# Substitutions in a minibinder against a Sporomusaceae universal stress protein

The starting design is a 69-residue minibinder that lays its third strand along a strand of its target, a universal stress protein from Sporomusaceae. Every structure and binding effect described here is computed rather than measured.

Target sequence: MPVKKILVAFDGSKHSRKALEWALNSYEAGTASIEVVTVVEPIANYSIPEAFPLEVTAFHQDQQAMREEKLKELRQEWAACGKEFTTHVLNGNVVETLLDYSMESKADLLVTGTRGAGGFKGLLLGSVAHELVTHAKMPVVVVK

Starting binder: PSPAELAKETLREMGLDPDAFIEEIFPGWRRIDADAIKEPTRVAFGPVFESPAGEIATLYPPRPKRPGQ

Here is the predicted structure of the unmutated complex.
């Protein structure tokens, strides 16, 4: 059964860029859909004393807009090379949101980078990658 | 069994052809020895692959259900 939907966890880091690059170079346009997702943690994880609803809303809109613009630039960068993918900005706890969305979107493959400290002997997983590998319900590819 | 053998068994349990699946996602890549690069986890490590250009990636099949879970 061929892979039809690939989900790439992206946070703008060098490692997540390598993960996206792997996915785009491994699949020709039209053979699988590639979705790139970025998770924004909610402002509720910050202590904002006496914040008014409008100020909290504006902060969330600013974070959403910054991530959407970053993903738009990423799409433009790769479109120049003939590579296409969709993008989504999600809100919530990073690991829980990625896992829930991977199942909700029916991803066949989940792709993420690693914070690896060295060569083959040092394939150390960052905390997000470790949790995804542990709990995902579909195969995970971790790109170094 | 090796991490590669465990991964193929898991892929078969999911209804996938392991060799075809691996060749689809890692065309022309080779499996390399994962014994020296194990990560501490609650689950078996996955096979490690290297591209002709020296890129490295690891495949982690879903964790199988434990008996009595």
């Amino acid at each position: 059964m061929p892979v039809k939907k690939i989900l790439v966890a992206f946070d703008g880091s060098k490692h997540s860029r390598k993960a996206l690059e792997w996915a785009l170079n491994s699949y020709e346009a039209g053979t699988a859909s590639i979705e790139v997702v970025t998770v924004v943690e909610p402002i509720a994880n910050y202590s904002i004393p006496e914040a008014f609803p409008l100020e909290v809303t504006a902060f969330h809109q600013d974070q959403q807009a910054m991530r959407e613009e970053k993903l738009k630039e990423l799409r433009q960068e790769w479109a120049a090379c003939g590579k296409e993918f969709t993008t989504h900005v999600l809100n919530g706890n990073v690991v829980e949101t990625l896992l829930d969305y991977s199942m909700e979107s029916k991803a066949d493959l989940l792709v993420t980078g690693t914070r690896g400290a060295g060569g083959f002997k040092g394939l150390l997983l960052g905390s997000v990658a470790h949790e995804l590998v542990t709990h995902a319900k579909m195969p995970v590819v971790v790109v170094k | 069994p090796s991490p590669a053998e465990l991964a193929k068994e898991t892929l078969r349990e999911m209804g996938l052809d392991p060799d075809a699946f691996i060749e689809e996602i890692f065309p022309g890549w080779r499996r390399i020895d994962a014994d020296a690069i194990k990560e501490p986890t609650r689950v078996a490590f996955g096979p490690v692959f290297e591209s002709p250009a020296g890129e490295i990636a690891t495949l982690y099949p879903p964790r199988p259900k434990r008996p009595g879970q």

Binder Ile56, Thr58 and Tyr60 form backbone hydrogen bonds with target Lys144, Val142 and Val140, respectively. Alongside this pairing, binder Ile25, Phe26 and Trp29 gather around target Trp22, while binder Phe21 rests against target Val3 and Pro139. Each candidate is built on the current lead, initially this design.

## Candidate 1: Leu37 and Glu56

This candidate has leucine in place of Ile37, which contacts target Leu123, and glutamate in place of Ile56, which contacts target Phe120 and Lys144. Benchmarked against the current lead, it ranks about equally for predicted binding and is set aside. Glu56 keeps the backbone pairing and adds a salt bridge to Lys144, perhaps offsetting the lost Leu123 and Phe120 contacts.

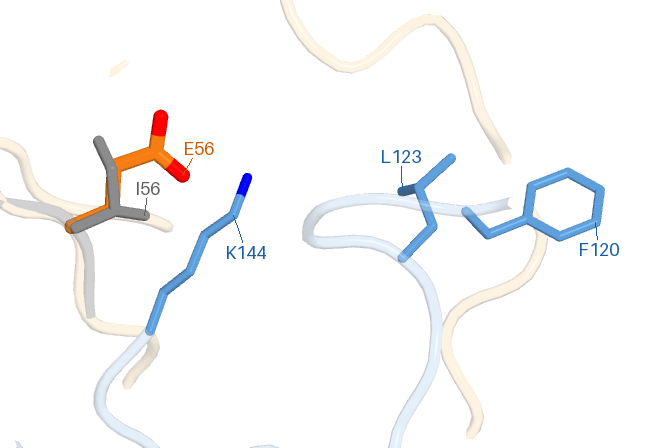
Glutamate (orange) in place of binder Ile56 (gray), with target Phe120, Leu123 and Lys144 (blue). Throughout, dashed lines are the polar contacts of just the one model drawn; the description keeps to bonds found in a majority of the models.

## Candidate 2: Lys16 and Ile26

Lysine stands in place of Leu16, a loop residue without lasting target contact, and isoleucine in place of Phe26, which lies against target Trp22 and Val141. Predicted association is strongly disfavored relative to the current lead. The complex cannot be modelled reliably. Lost aromatic packing is a plausible cause, though Lys16 may contribute.

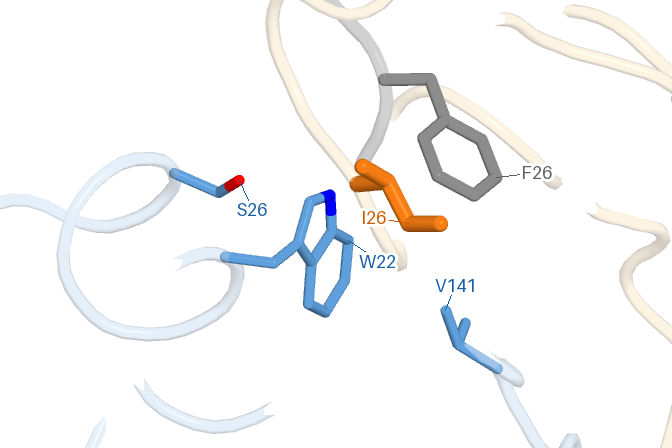
Isoleucine in place of Phe26, overlaid on the earlier pose, with target Trp22, Ser26 and Val141.

## Candidate 3: Val57 and Val60

The third strand takes valine in place of both Ala57, which touches target Val143, and Tyr60, which covers target Val133 and Val142. This binder is expected to bind far less avidly than the current lead. Its placement is uncertain. Valine generally suits strands, but may be too bulky at 57 or too short at 60.

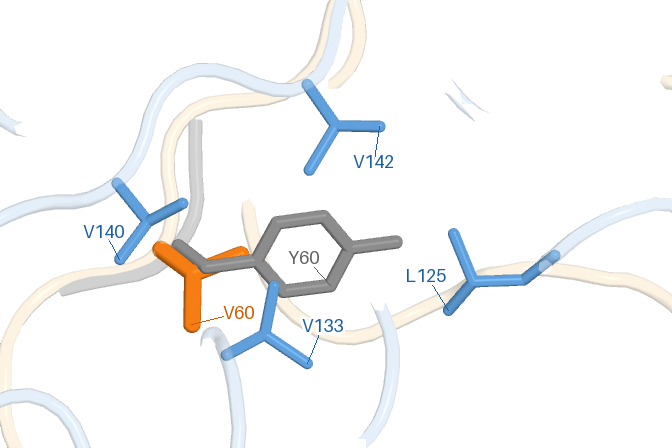
Valine in place of Tyr60, with target Leu125, Val133, Val140 and Val142.

## Candidate 4: Asp38 and Leu47

Here aspartate appears in place of Lys38 in the first strand and leucine in place of Pro47 in the second; neither original residue consistently meets the target. The variant ranks higher for predicted binding and becomes the current lead. Asp38 only grazes target Leu123 and Leu124, and Leu47 makes no lasting contact, so the interface offers little explanation. Removing proline may help the strand form.

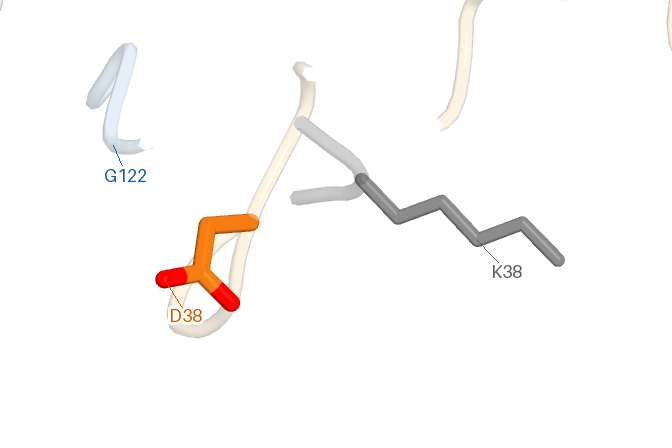
Aspartate in place of Lys38 near target Gly122, with the old binder overlaid on the new pose.

## Candidate 5: Gln59 and Leu60

Glutamine comes in place of Leu59, which skims target Pro139, Val140 and Val141, and leucine in place of Tyr60, the partner of target Val133 and Val142. Computed association is much less favorable than for the current lead. No dependable bound arrangement emerges. Hydrophobicity alone may be insufficient at 60, or a polar side chain may be unwelcome at 59.

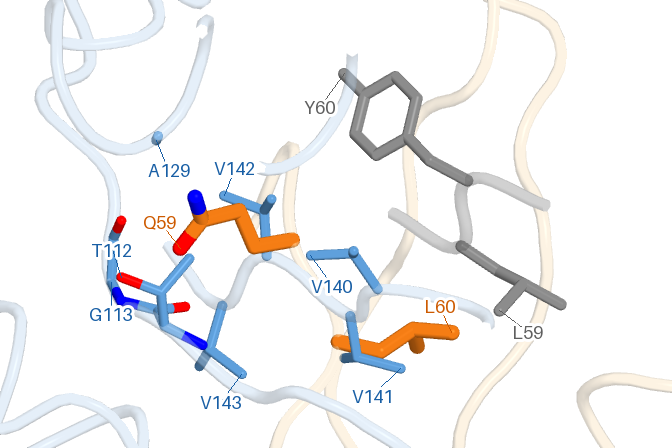
Glutamine in place of Leu59 and leucine in place of Tyr60, overlaid on the earlier pose, with target Val140 through Val143.

## Candidate 6: Arg32 and Ala43

The substitutions are arginine in place of Ile32, now without regular target contact, and alanine in place of Val43, which brushes target Leu125. The binder is predicted to bind about as avidly as the current lead, which is retained. Neither new strand residue engages the target, suggesting that both positions are peripheral here.

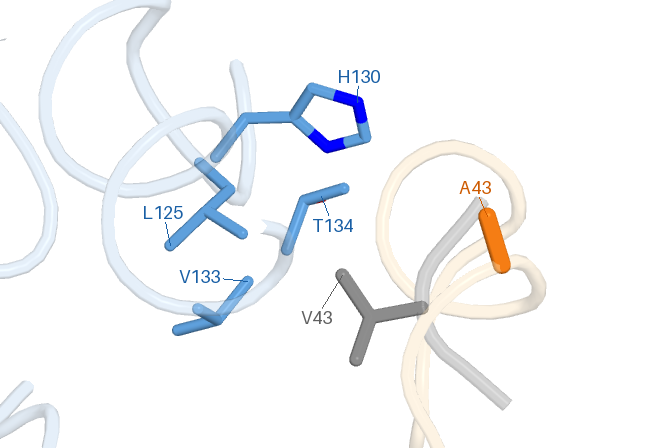
Alanine in place of Val43, with target Leu125, His130, Val133 and Thr134.

## Candidate 7: Glu43 and Ser62

This binder carries glutamate in place of Val43, beside target Leu125, and serine in place of Pro62, which sits against target Lys137, Met138 and Pro139. It ranks roughly level with the current lead for computed binding and is not adopted. Glu43 finds no steady partner, while Ser62 hydrogen-bonds to the backbone of target Ala136, possibly compensating for the proline's packing.

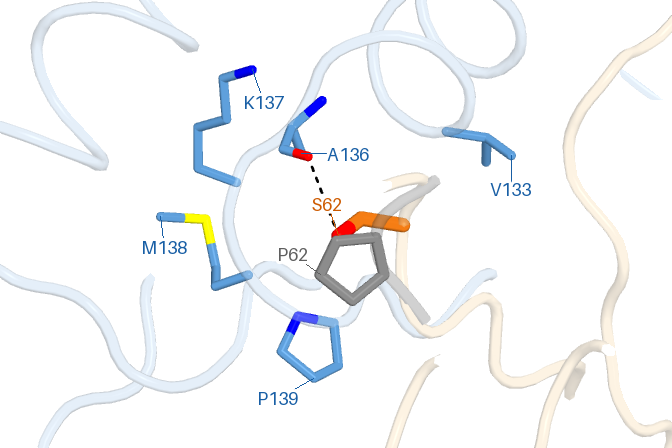
Serine in place of Pro62, with target Val133 and Ala136 through Pro139.

## Candidate 8: Met16 and Leu61

Methionine enters in place of Leu16, now against target Pro2, and leucine in place of Pro61, which just reaches target Pro139. Predicted association is favored over the current lead, and both substitutions are carried forward. Met16 touches Pro2 only lightly, but Leu61 settles against Pro139, and binder Asp38 gains a hydrogen bond to target His130. Better nonpolar packing and a more regular third strand may be responsible, although neither substitution is tested alone.

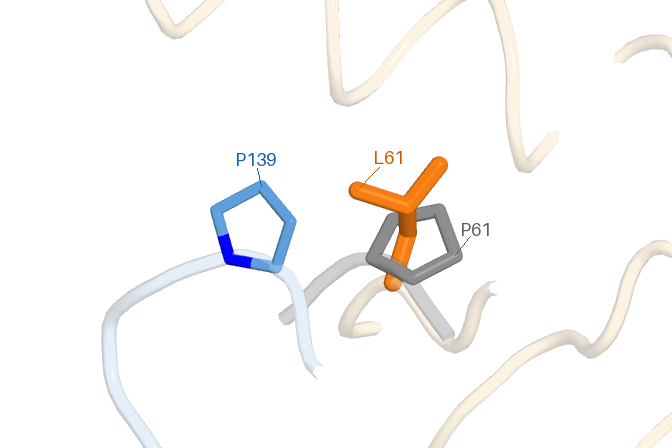
Leucine in place of Pro61, with target Pro139.

## Candidate 9: Gln24 and Thr33

The second helix has glutamine in place of Glu24, which meets target Met1, Val3 and Tyr27, and the first strand has threonine in place of Asp33, which meets target Phe120. The binder is expected to bind about as avidly as the current lead, which stays. Gln24 hydrogen-bonds to the Val3 backbone, while the Tyr27 and Phe120 contacts lapse. A charge at 24 appears dispensable.

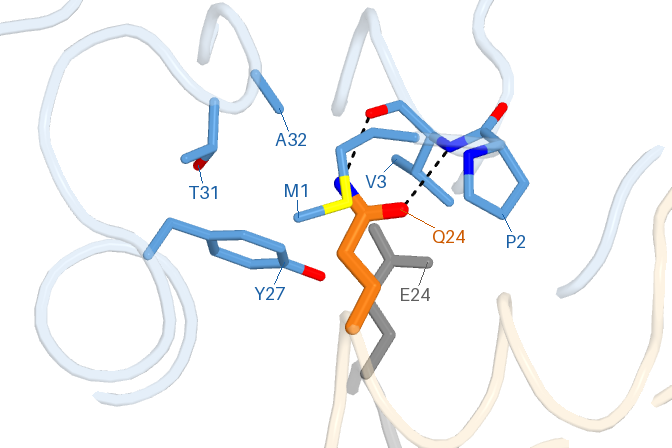
Glutamine in place of Glu24, with target Met1, Pro2, Val3 and Tyr27.

## Candidate 10: Met26 and Glu60

This candidate places methionine at the site of Phe26, against target Trp22 and Val141, and glutamate in place of Tyr60, now against target Leu125, Val133 and Val142. Benchmarked against the current lead, it ranks far lower for predicted binding. Met26 retains only Trp22; Glu60 retains Val133 and the backbone bond to target Val140. That bond survives, so the likelier costs are reduced hydrophobic coverage and a charge on a nonpolar surface.

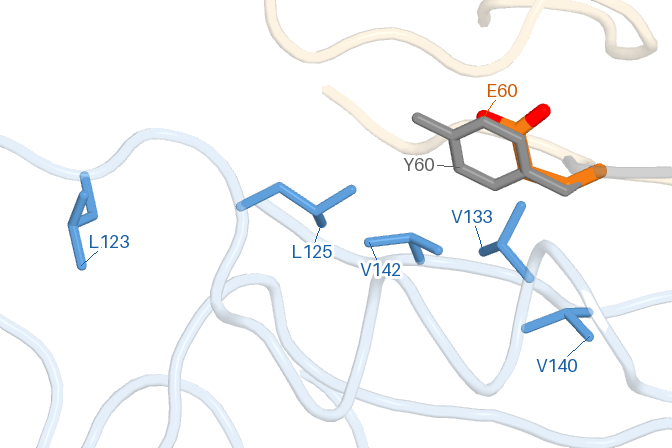
Glutamate in place of Tyr60, with target Leu125, Val133, Val140 and Val142.

## Candidate 11: Arg14 and Ala62

Arginine stands in place of Met14, a first-helix residue against target Met138 and Pro139, and alanine in place of Pro62, which now lacks a steady partner. Computed association is favored, making this the current lead. Arg14 merely skims target Lys137 through Pro139. Binder Ala62, Ile37 and Glu39 all gain contact with target Thr134, and Glu39 takes over from Asp38 in bonding to target His130. The benefit may lie in this rearrangement, which cannot be assigned to either substitution.

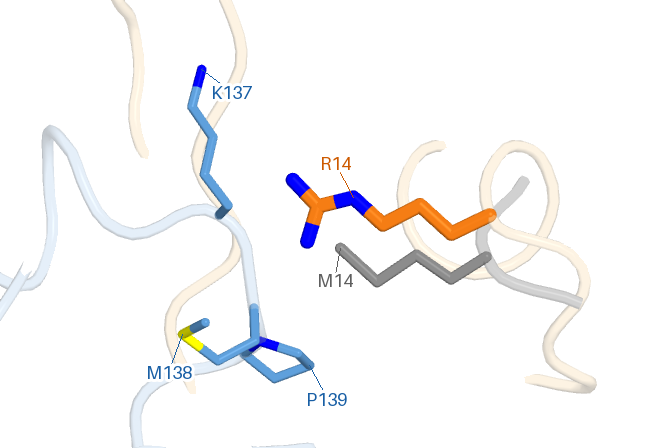
Arginine in place of Met14, with target Lys137, Met138 and Pro139.

## Candidate 12: Ser53 and Ser62

Serine appears in place of both Ala53, a loop residue off the interface, and Ala62, which touches target Thr134. The binder is predicted to bind about as avidly as the current lead and is not kept. Ser53 remains unengaged, while Ser62 hydrogen-bonds to the backbone of target Thr134 and Ala136. These bonds may only repay the cost of displacing water.

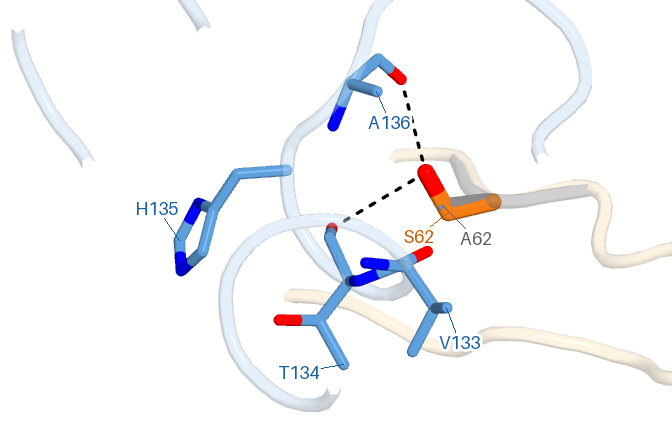
Serine in place of Ala62, with target Val133 through Ala136.

## Candidate 13: Val25 and Tyr59

Valine comes in place of Ile25, a helical residue against target Trp22, and tyrosine in place of Leu59, lightly touching target Pro139 through Val141. The variant ranks far below the current lead for predicted binding. Val25 still meets Trp22, and Tyr59 rests on Pro139, which binder Phe21 relinquishes. The tyrosine may crowd out Phe21, and valine may support the helix less well.

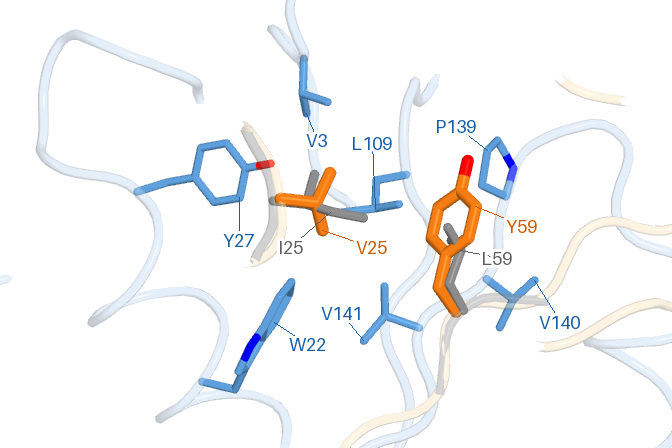
Valine in place of Ile25 and tyrosine in place of Leu59, with target Trp22 and Pro139 through Val141.

## Candidate 14: Val26 and Phe57

This binder has valine in place of Phe26, which spans target Trp22 and Val141, and phenylalanine in place of Ala57, beside target Val143. Modelled association is disfavored relative to the current lead. Val26 loses contact, while Phe57 reaches all three target residues. A ring supplied from the strand seems to compensate only partly for the one removed from the loop.

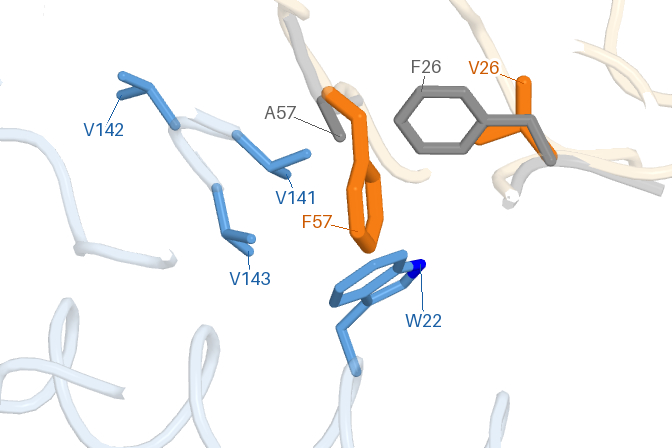
Valine in place of Phe26 and phenylalanine in place of Ala57, with target Trp22 and Val141 through Val143.

## Candidate 15: Gln56 and Gln62

Glutamine stands in place of both Ile56, paired with target Lys144, and Ala62, against target Thr134. The binder is expected to bind about as avidly as the current lead, which is unchanged. Gln56 preserves the existing contacts, and Gln62 adds contact with target His135 and a hydrogen bond to the backbone of target Ala136. Both sites appear to accommodate polar side chains.

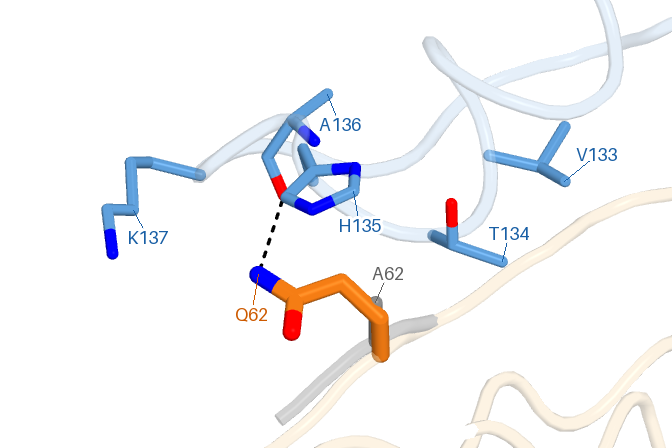
Glutamine in place of Ala62, with target Val133 through Lys137.

## Candidate 16: Leu25 and Tyr56

The substitutions are leucine in place of Ile25, against target Trp22, and tyrosine in place of Ile56, against target Lys144. The variant ranks about equally with the current lead for predicted binding and is set aside. Leu25 additionally reaches target Tyr27 and Leu109, while Tyr56 shifts its packing to target Phe120 and keeps the backbone bond. Broader contact brings no evident advantage here.

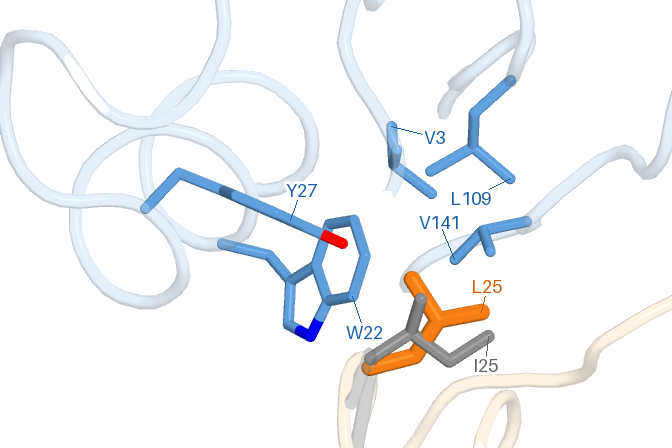
Leucine in place of Ile25, with target Trp22, Tyr27 and Leu109.

## The final design and what the target favors

The best design is candidate 11, whose predicted binding far exceeds that of the start. It carries Arg14, Met16, Asp38, Leu47, Leu61 and Ala62.

Final binder: PSPAELAKETLRERGMDPDAFIEEIFPGWRRIDADAIDEPTRVAFGLVFESPAGEIATLYLARPKRPGQ

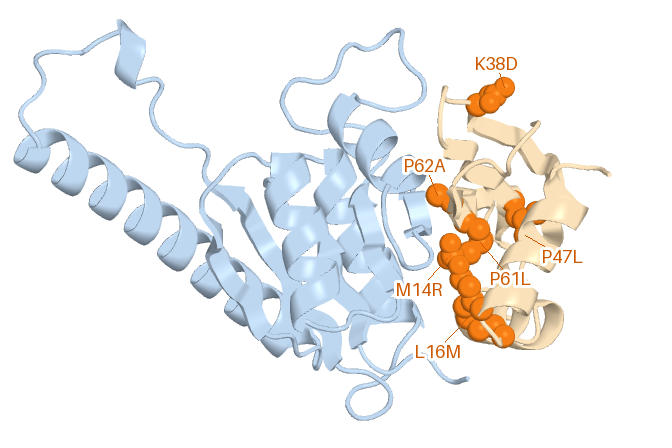
The final complex, with the target pale blue, the binder pale orange and the substituted side chains as orange spheres.

The predictions favor a binder strand paired with target Val140, Val142 and Lys144, flanked by hydrophobic side chains. They favor keeping aromatic binder Phe26 over target Trp22 and Val141, supported by binder Ile25 and Trp29, and binder Tyr60 over target Val133 and Val142. Every candidate replacing Phe26 or Tyr60 fares worse, though always with a second substitution. With the same caveat, a small Ala57 and an aliphatic Leu59 are the safer choices, leaving binder Phe21 against target Val3 and Pro139.

Each improvement removes a proline from a binder strand, which suggests avoiding it there, although the candidate with serine in place of Pro62 merely ties. The favored arrangement has nonpolar Leu61 on target Pro139 and Ala62 on target Thr134, with serine or glutamine also tolerated at 62. Binder position 56 accepts varied chemistry, probably because its backbone does the work. The predictions give little reward for extra polar bonds at these margins, and they disfavor shrinking or charging the aromatic center of the interface.